# Mutations at a nanobody interface with SecB

The target is the preprotein translocase subunit SecB from Planococcaceae, or possibly one domain of it. The binding site combines a helical surface bearing acidic side chains with neighboring, largely hydrophobic strands.

Target sequence: MKDPVIKFKGYSIQQMIYQKVDSKEGSPSSKLNLSCGISEDMKFGKIIITVEFINSEVQILLTVEGLFDVKGVESKESIEEFLTVNGTAIVYPYVRSIMSMVSSLDSNNAIILPTINTTNFID

Starting nanobody sequence: QVQLQESGGGLVQPGGSLRLSCAASGSVSNILLMGWYRQTPGNQRELVATIYMAGSTRYADSLKGRFTISRENAENTVYLQMNSLKPEDTAIYYCKYVQLDINSGVEIYWGQGTQVTVSS

Folding the sequences together gives this model.
């Protein structure tokens, strides 16, 4: 079942929106949507993961598509099982990594190193 | 946390029918698959049927044609229609629910089990 029948070919960002919002009541929220697709000839599969994150300062929408080659003859249900379980496990960590990087880019939380008094080093 | 509520089991005569249901509640997220398993004493849990997020279904070979899995998307509920029941279908039936949570990743939940007894 494992790797040689269905092979991960990579992921791509289909959409990324970073948008400032004014303060809103309520806690941070996030939504996740999954969908998958199988080509008509059953030679290719894809999984699409969309995440929306909203807090009091930003709204982030990210859509990532993972692509898979299907080698050999597989039933439609076997391909969908793989995409649902294994495909999600393969692609979702990239989605998490991208969200982490994007959320950290805003300079509001940038580390500003303090000035250093170099005269203290010589004593 | 997701809670699963199973219902619909009970005692039925051979040749009869039952419809099991399993509703997910609580912190329900994006559903990857839902399914039914069954277990008799002294044996391992065995697959009965699975329905995946895009709607494809998979059945144990021995149950072909007698059981049908379906779901109601708006209610996060999966059903198992069991027809032409036989004494060998007597077992505890367990609901399985797999979701993707944005914080913890893939989560697997099992129901408490519902007894189905087909009396001769």
């Amino acid at each position: 079942m494992k790797d040689p029948v269905i092979k991960f070919k990579g992921y791509s960002i289909q959409q990324m929106i970073y948008q400032k919002v004014d303060s809103k009541e309520g806690s941070p929220s996030s939504k996740l949507n999954l969908s998958c697709g199988i080509s008509e000839d059953m030679k290719f599969g894809k999984i699409i993961i969309t995440v929306e994150f909203i807090n009091s300062e930003v709204q982030i929408l990210l859509t990532v598509e993972g692509l898979f080659d299907v080698k050999g003859v597989e039933s439609k249900e076997s391909i969908e099982e793989f995409l649902t379980v294994n495909g999600t496990a393969i692609v979702y960590p990239y989605v998490r990594s991208i969200m982490s990087m994007v959320s950290s880019l805003d300079s509001n939380n940038a580390i500003i190193l303090p000035t250093i008094n170099t005269t203290n080093f010589i004593d | 946390q997701v809670q699963l509520q199973e219902s619909g089991g009970g005692l039925v005569q051979p040749g009869g029918s039952l419809r099991l249901s399993c509703a997910a509640s609580g912190s329900v997220s994006n559903i990857l698959l839902m399914g039914w398993y069954r277990q008799t004493p002294g044996n391992q849990r065995e697959l009965v049927a699975t329905i995946y997020m895009a709607g494809s279904t998979r059945y144990a070979d021995s149950l072909k044609g007698r059981f049908t899995i379906s779901r109601e998307n708006a209610e996060n509920t999966v059903y198992l229609q069991m027809n032409s029941l036989k004494p060998e279908d007597t077992a505890i039936y367990y609901c399985k629910y797999v979701q993707l949570d944005i914080n913890s990743g893939v989560e697997i939940y099992w129901g408490q089990g519902t007894q189905v007894t087909v009396s001769s």

Numbering is sequential along each chain and follows no antibody scheme. All structures and binding changes are computational predictions, and none has been checked by experiment.

Initially, the nanobody's CDR2 loop faces target Glu77, Glu80 and Glu81, while CDR1 and CDR3 reach the strand residues Leu32 and Leu34 and nearby helices. Each mutant is built from, and compared with, the best design so far.

## 1. Ile102Tyr

Ile102Tyr in CDR3 is predicted to leave binding about the same. The pose shifts, and tyrosine trades isoleucine's contact with target Leu32 for Val51, keeping Ser30. Its backbone still hydrogen-bonds to target Tyr92 and now also to Arg96. These changes bring no net benefit, and Ile102 stays.

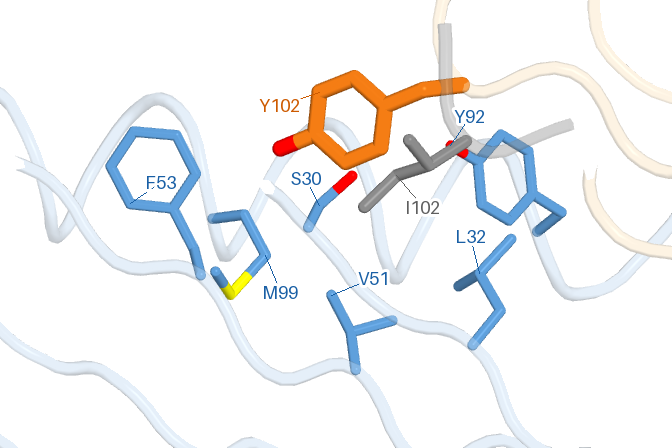
Ile102Tyr near target Ser30, Leu32, Val51 and Tyr92, with the old side chain gray, the new one orange and target residues blue. Each close-up shows one of several predicted models, with close polar atoms joined by dashes; some don't hold up in repeat predictions, and the text doesn't count them.

## 2. Tyr52Glu

Tyr52Glu in CDR2 is predicted to impair binding. Tyrosine lies against target Glu80 and Glu81 and hydrogen-bonds to the latter. The mutant cannot be placed reliably, but repulsion between the new carboxylate and these glutamates is a likely cause.

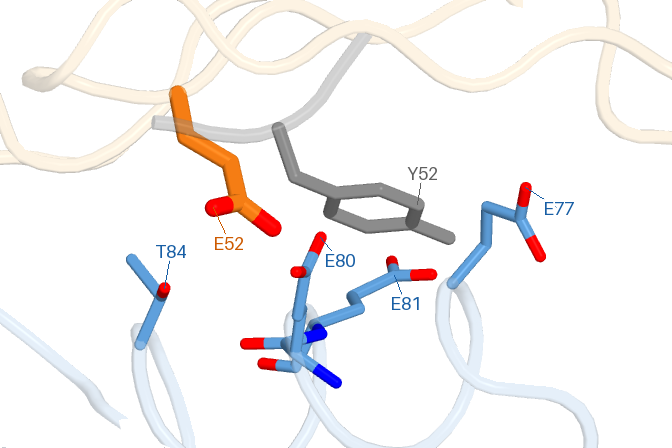
Tyr52Glu beside target Glu77, Glu80, Glu81 and Thr84.

## 3. Tyr52Leu

With Tyr52Leu, the nanobody is predicted to bind much more tightly. Leucine gives up the hydrogen bond but still touches target Glu80 and Glu81, and adds Ile122. Binder Leu33 and Leu100 gain contacts with target Ile122 and Phe121, respectively, and the backbone of binder Met53 bonds to target Glu80. A smaller, uncharged side chain may let the loop seat better. This becomes the best design so far.

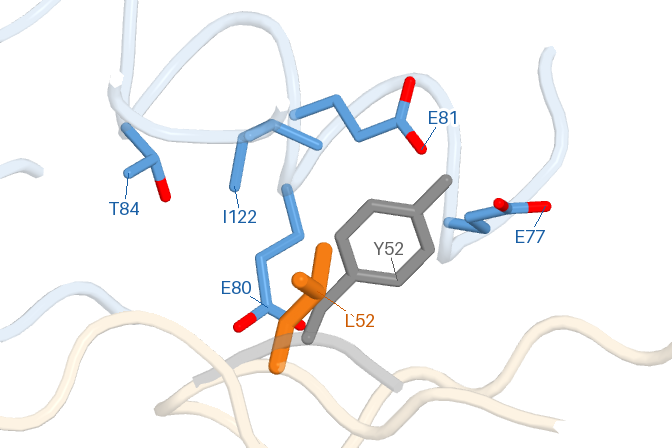
Tyr52Leu with target Glu80, Glu81, Thr84 and Ile122.

## 4. Gly55Lys

Gly55Lys in CDR2 has little predicted effect. Like glycine, lysine only grazes target Glu80, so its positive charge apparently finds no steady partner. The mutation is not kept.

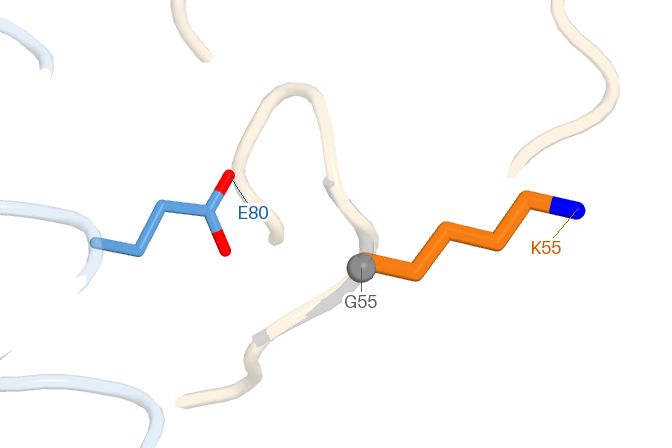
Gly55Lys near target Glu80.

## 5. Ser56Asn

The predicted effect of Ser56Asn in CDR2 is positive. Serine touches target Glu77 and Glu80 and hydrogen-bonds to Glu80 and the Lys76 backbone; asparagine retains only a hydrogen bond to Glu80. The pose shifts, moving binder Leu32 from target Phe121 to Thr84 and Thr88, and binder Leu33 from target Ile122 to Glu81. The benefit may come from this reseating of CDR1 on the helical surface. Asn56 is carried forward.

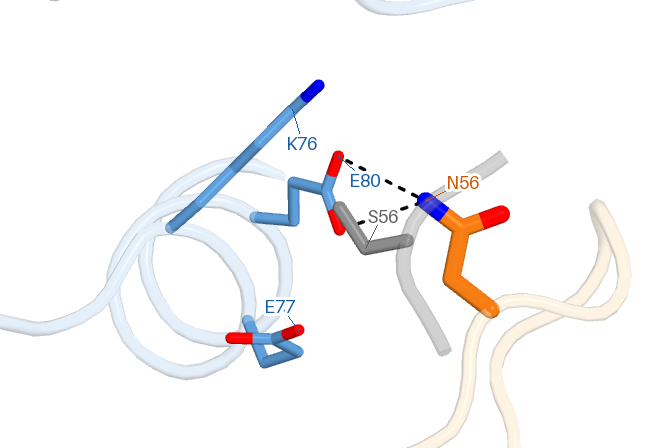
Ser56Asn beside target Lys76, Glu77 and Glu80.

## 6. Ile102Tyr

On the updated design, Ile102Tyr again leaves predicted binding essentially unchanged. Tyrosine preserves isoleucine's contacts with target Ser30 and Leu32 and the backbone hydrogen bond to Tyr92. It also reaches Val51, to no evident advantage, so Ile102 remains.

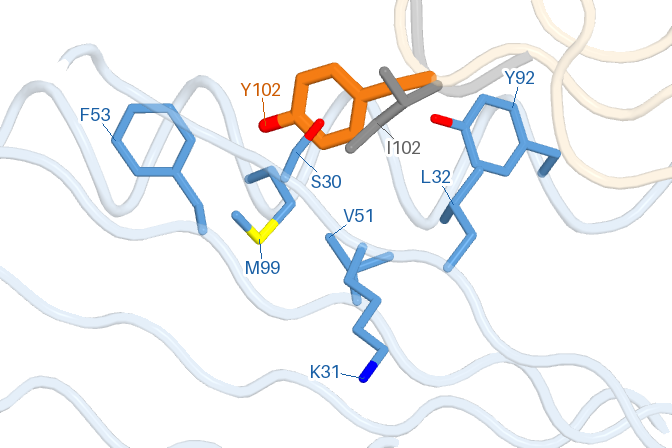
Ile102Tyr among target Ser30, Leu32, Val51 and Tyr92.

## 7. Asn103Arg

Asn103Arg in CDR3 is predicted to be neutral and is not adopted. Asparagine makes only marginal contact with target Tyr92 and Arg96. Arginine forms a hydrogen bond to Arg96, but through its backbone, and the side chain finds no partner.

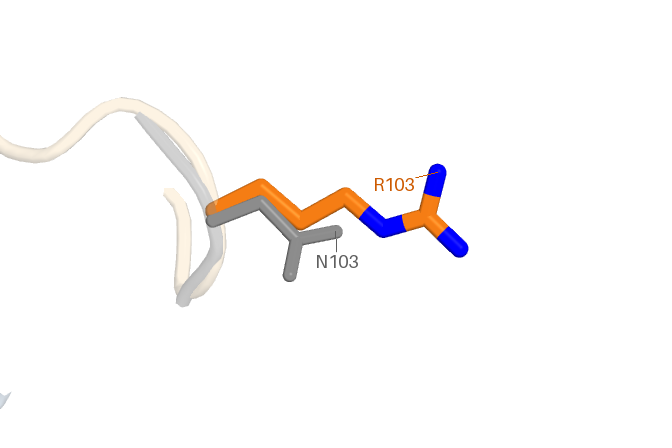
Asn103Arg, with no target residue close enough to be drawn.

## 8. Val106His

Val106His in CDR3 is predicted to impair binding severely. Valine rests against target Thr88 and Ala89, small residues that suit a compact nonpolar partner. The mutant yields no dependable pose; the larger, more polar imidazole probably fits this patch poorly.

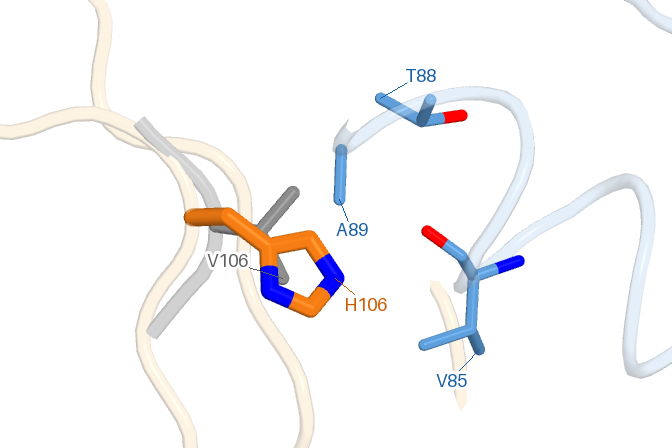
Val106His laid onto the earlier design's pose, beside target Val85, Thr88 and Ala89.

## 9. Asn103Val

The Asn103Val mutant is predicted to bind more weakly. Valine gains a backbone hydrogen bond to target Arg96, which asparagine only brushes. However, binder Leu32 loses target Thr84, and binder Ile102 loses target Leu32. Since arginine is tolerated here, valine's branching next to the backbone may disturb the loop.

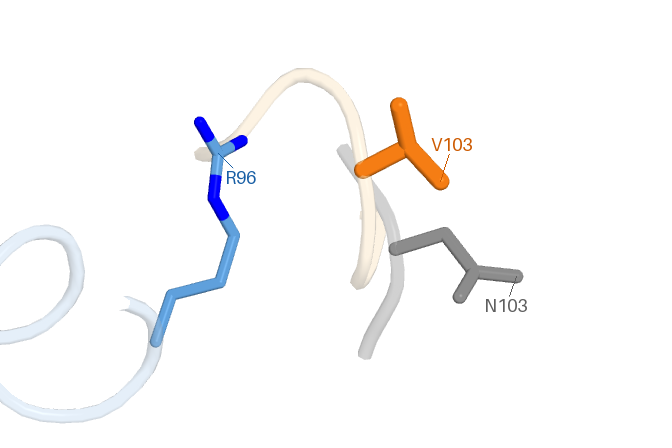
Asn103Val near target Arg96.

## 10. Thr57Ile

Predicted binding hardly changes with Thr57Ile, at the edge of CDR2. Both side chains make little contact with target Glu77, leaving the added hydrophobicity with little to cover. Binder Leu32 loses target Thr84 without an apparent penalty. Thr57 is retained.

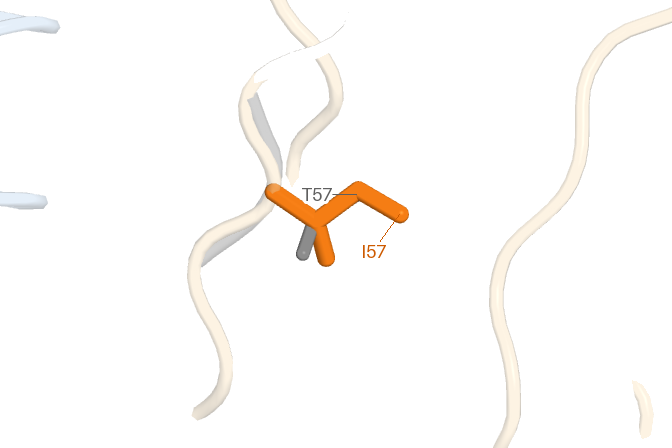
Thr57Ile, with no target residue within drawing range.

## 11. Leu32Trp

For Leu32Trp in CDR1, the predicted effect is strongly negative. Binder Leu32 nestles against target Thr84 and Thr88, whose methyl groups offer a small nonpolar surface. No reliable complex emerges with tryptophan, whose indole is plausibly too large for the space.

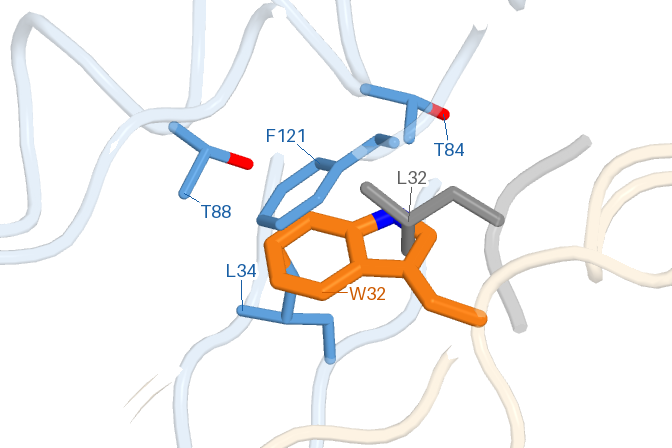
Leu32Trp among target Leu34, Thr84, Thr88 and Phe121.

## 12. Leu32Ile

Leu32Ile is predicted to impair binding. Isoleucine contacts target Phe121 in place of Thr84 and Thr88, and the pose shifts. Binder Leu33 leaves target Glu81 and Val85 for Ile122, and binder Thr50 loses its hydrogen bond to target Glu81. A new bond from binder Tyr37 to target Asp123 does not compensate. Because isoleucine matches leucine in size, shape appears to matter too.

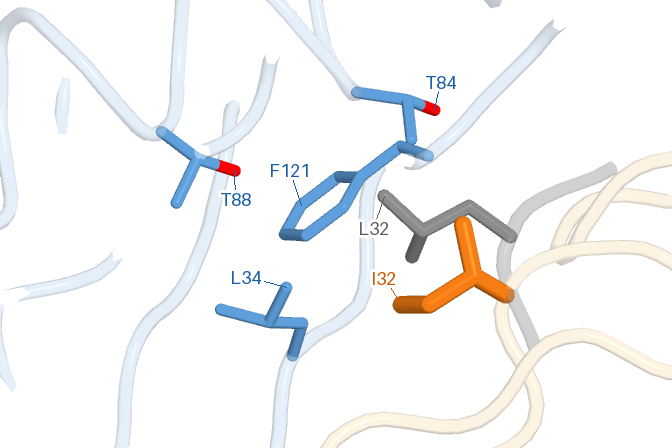
Leu32Ile with target Leu34, Thr84, Thr88 and Phe121.

## 13. Ile102Glu

The Ile102Glu mutant is predicted to bind about as well as the best design so far and is not kept. Glutamate replaces isoleucine's packing against target Ser30 and Leu32 with a hydrogen bond to Ser30. The backbone bond to target Tyr92 persists, as with tyrosine, suggesting that the main chain matters most here.

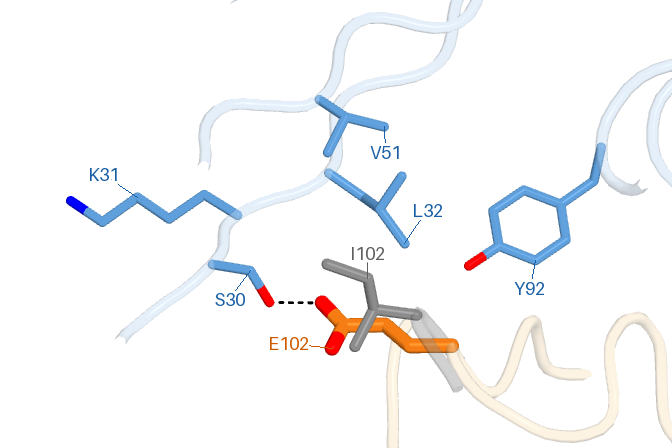
Ile102Glu near target Ser30, Leu32, Val51 and Tyr92.

## 14. Ala54Ser

Ala54Ser in CDR2 is predicted to improve binding. Alanine has no consistent target contact in this design, whereas serine hydrogen-bonds to target Glu80, and neighboring binder Met53 gains contact with target Thr84. The hydroxyl probably helps by giving the carboxylate a donor with little added bulk. This mutant becomes the best design so far.

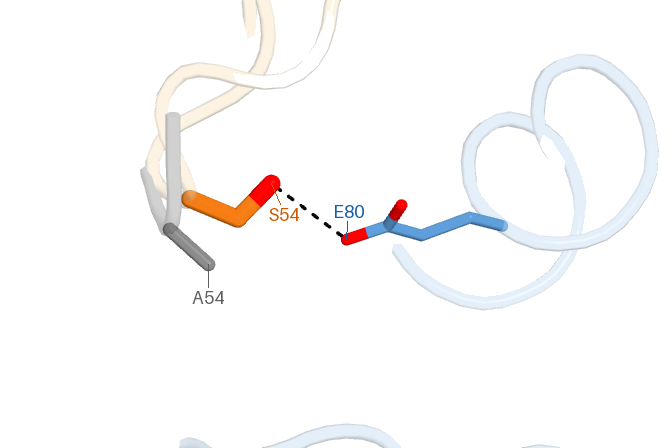
Ala54Ser beside target Glu80.

## 15. Leu100Val

With Leu100Val in CDR3, the nanobody is predicted to bind far more weakly. Leucine bridges target Leu32 on a strand and the helical residues Thr88 and Tyr92; valine reaches only Leu32. Binder Met53 and Val98 also lose target Thr84 and Val85, respectively, although binder Ile102 gains target Ser30 and Val51. Valine seems too short to span the gap.

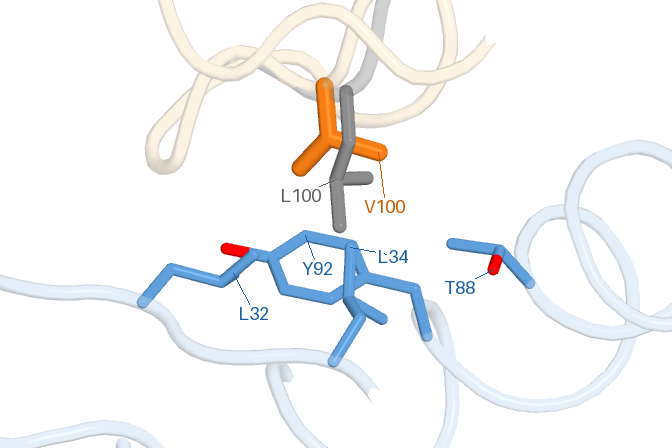
Leu100Val among target Leu32, Leu34, Thr88 and Tyr92.

## 16. Leu32Phe

Leu32Phe in CDR1 is predicted to impair binding greatly. Leucine sits against target Thr84 and Thr88, whereas the mutant's placement is uncertain. Together with the tryptophan result, this suggests that the space cannot accommodate an aromatic ring.

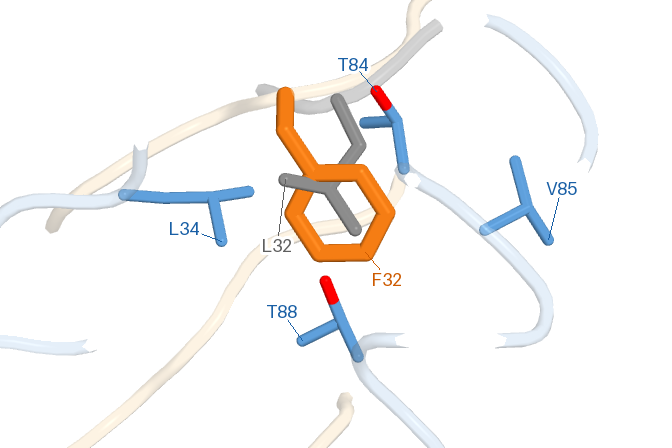
Leu32Phe beside target Leu34, Thr84, Val85 and Thr88.

## 17. Asn103Arg

Repeated on the current design, Asn103Arg makes no appreciable difference to predicted binding. Asparagine now already forms the backbone hydrogen bond to target Arg96, and arginine simply preserves it. Asn103 stays.

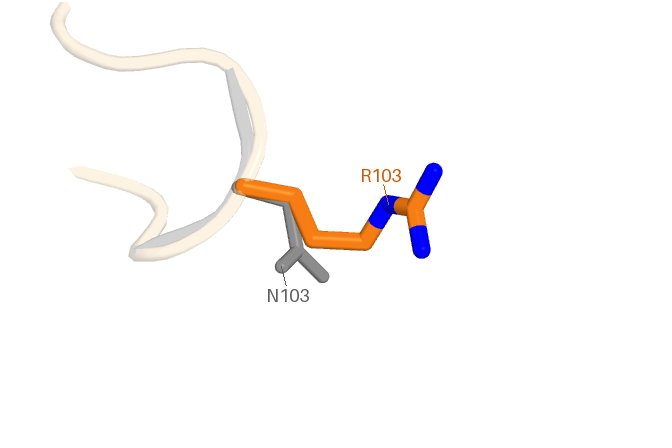
Asn103Arg, with no target residue near enough to show.

## Final design and interface preferences

The best design overall carries Tyr52Leu, Ser56Asn and Ala54Ser, all in CDR2. It is predicted to bind much more tightly than the starting nanobody, and its interface is modelled with confidence.

Final sequence: QVQLQESGGGLVQPGGSLRLSCAASGSVSNILLMGWYRQTPGNQRELVATILMSGNTRYADSLKGRFTISRENAENTVYLQMNSLKPEDTAIYYCKYVQLDINSGVEIYWGQGTQVTVSS

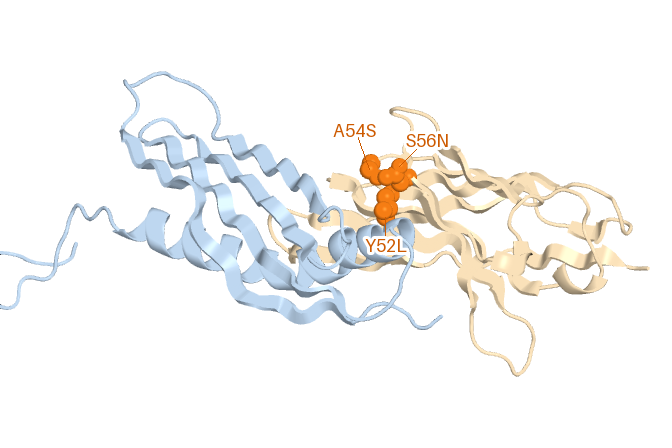
The final complex, with the target pale blue, the binder pale orange and side chains that differ from the start as orange spheres.

At the target's acidic patch, the predictions favor leucine at binder position 52 and small, neutral hydrogen-bond donors, Ser54 and Asn56, facing target Glu80. Binder Thr50 and Arg58 meet target Glu81 through a hydrogen bond and a salt bridge, though neither is varied here.

On the less polar surface, the predictions favor closely fitting aliphatic side chains: binder Leu32 against target Thr84 and Thr88, binder Leu100 across target Leu32, Thr88 and Tyr92, and binder Val106 against target Thr88 and Ala89. Binder positions 102 and 103 bond to target Tyr92 and Arg96 through their backbones and are more tolerant, while the changes at 55 and 57 offer no predicted gain.

The predictions argue against negative charge at binder position 52, aromatic rings or isoleucine at 32, a shorter side chain at 100, valine at 103 and histidine at 106.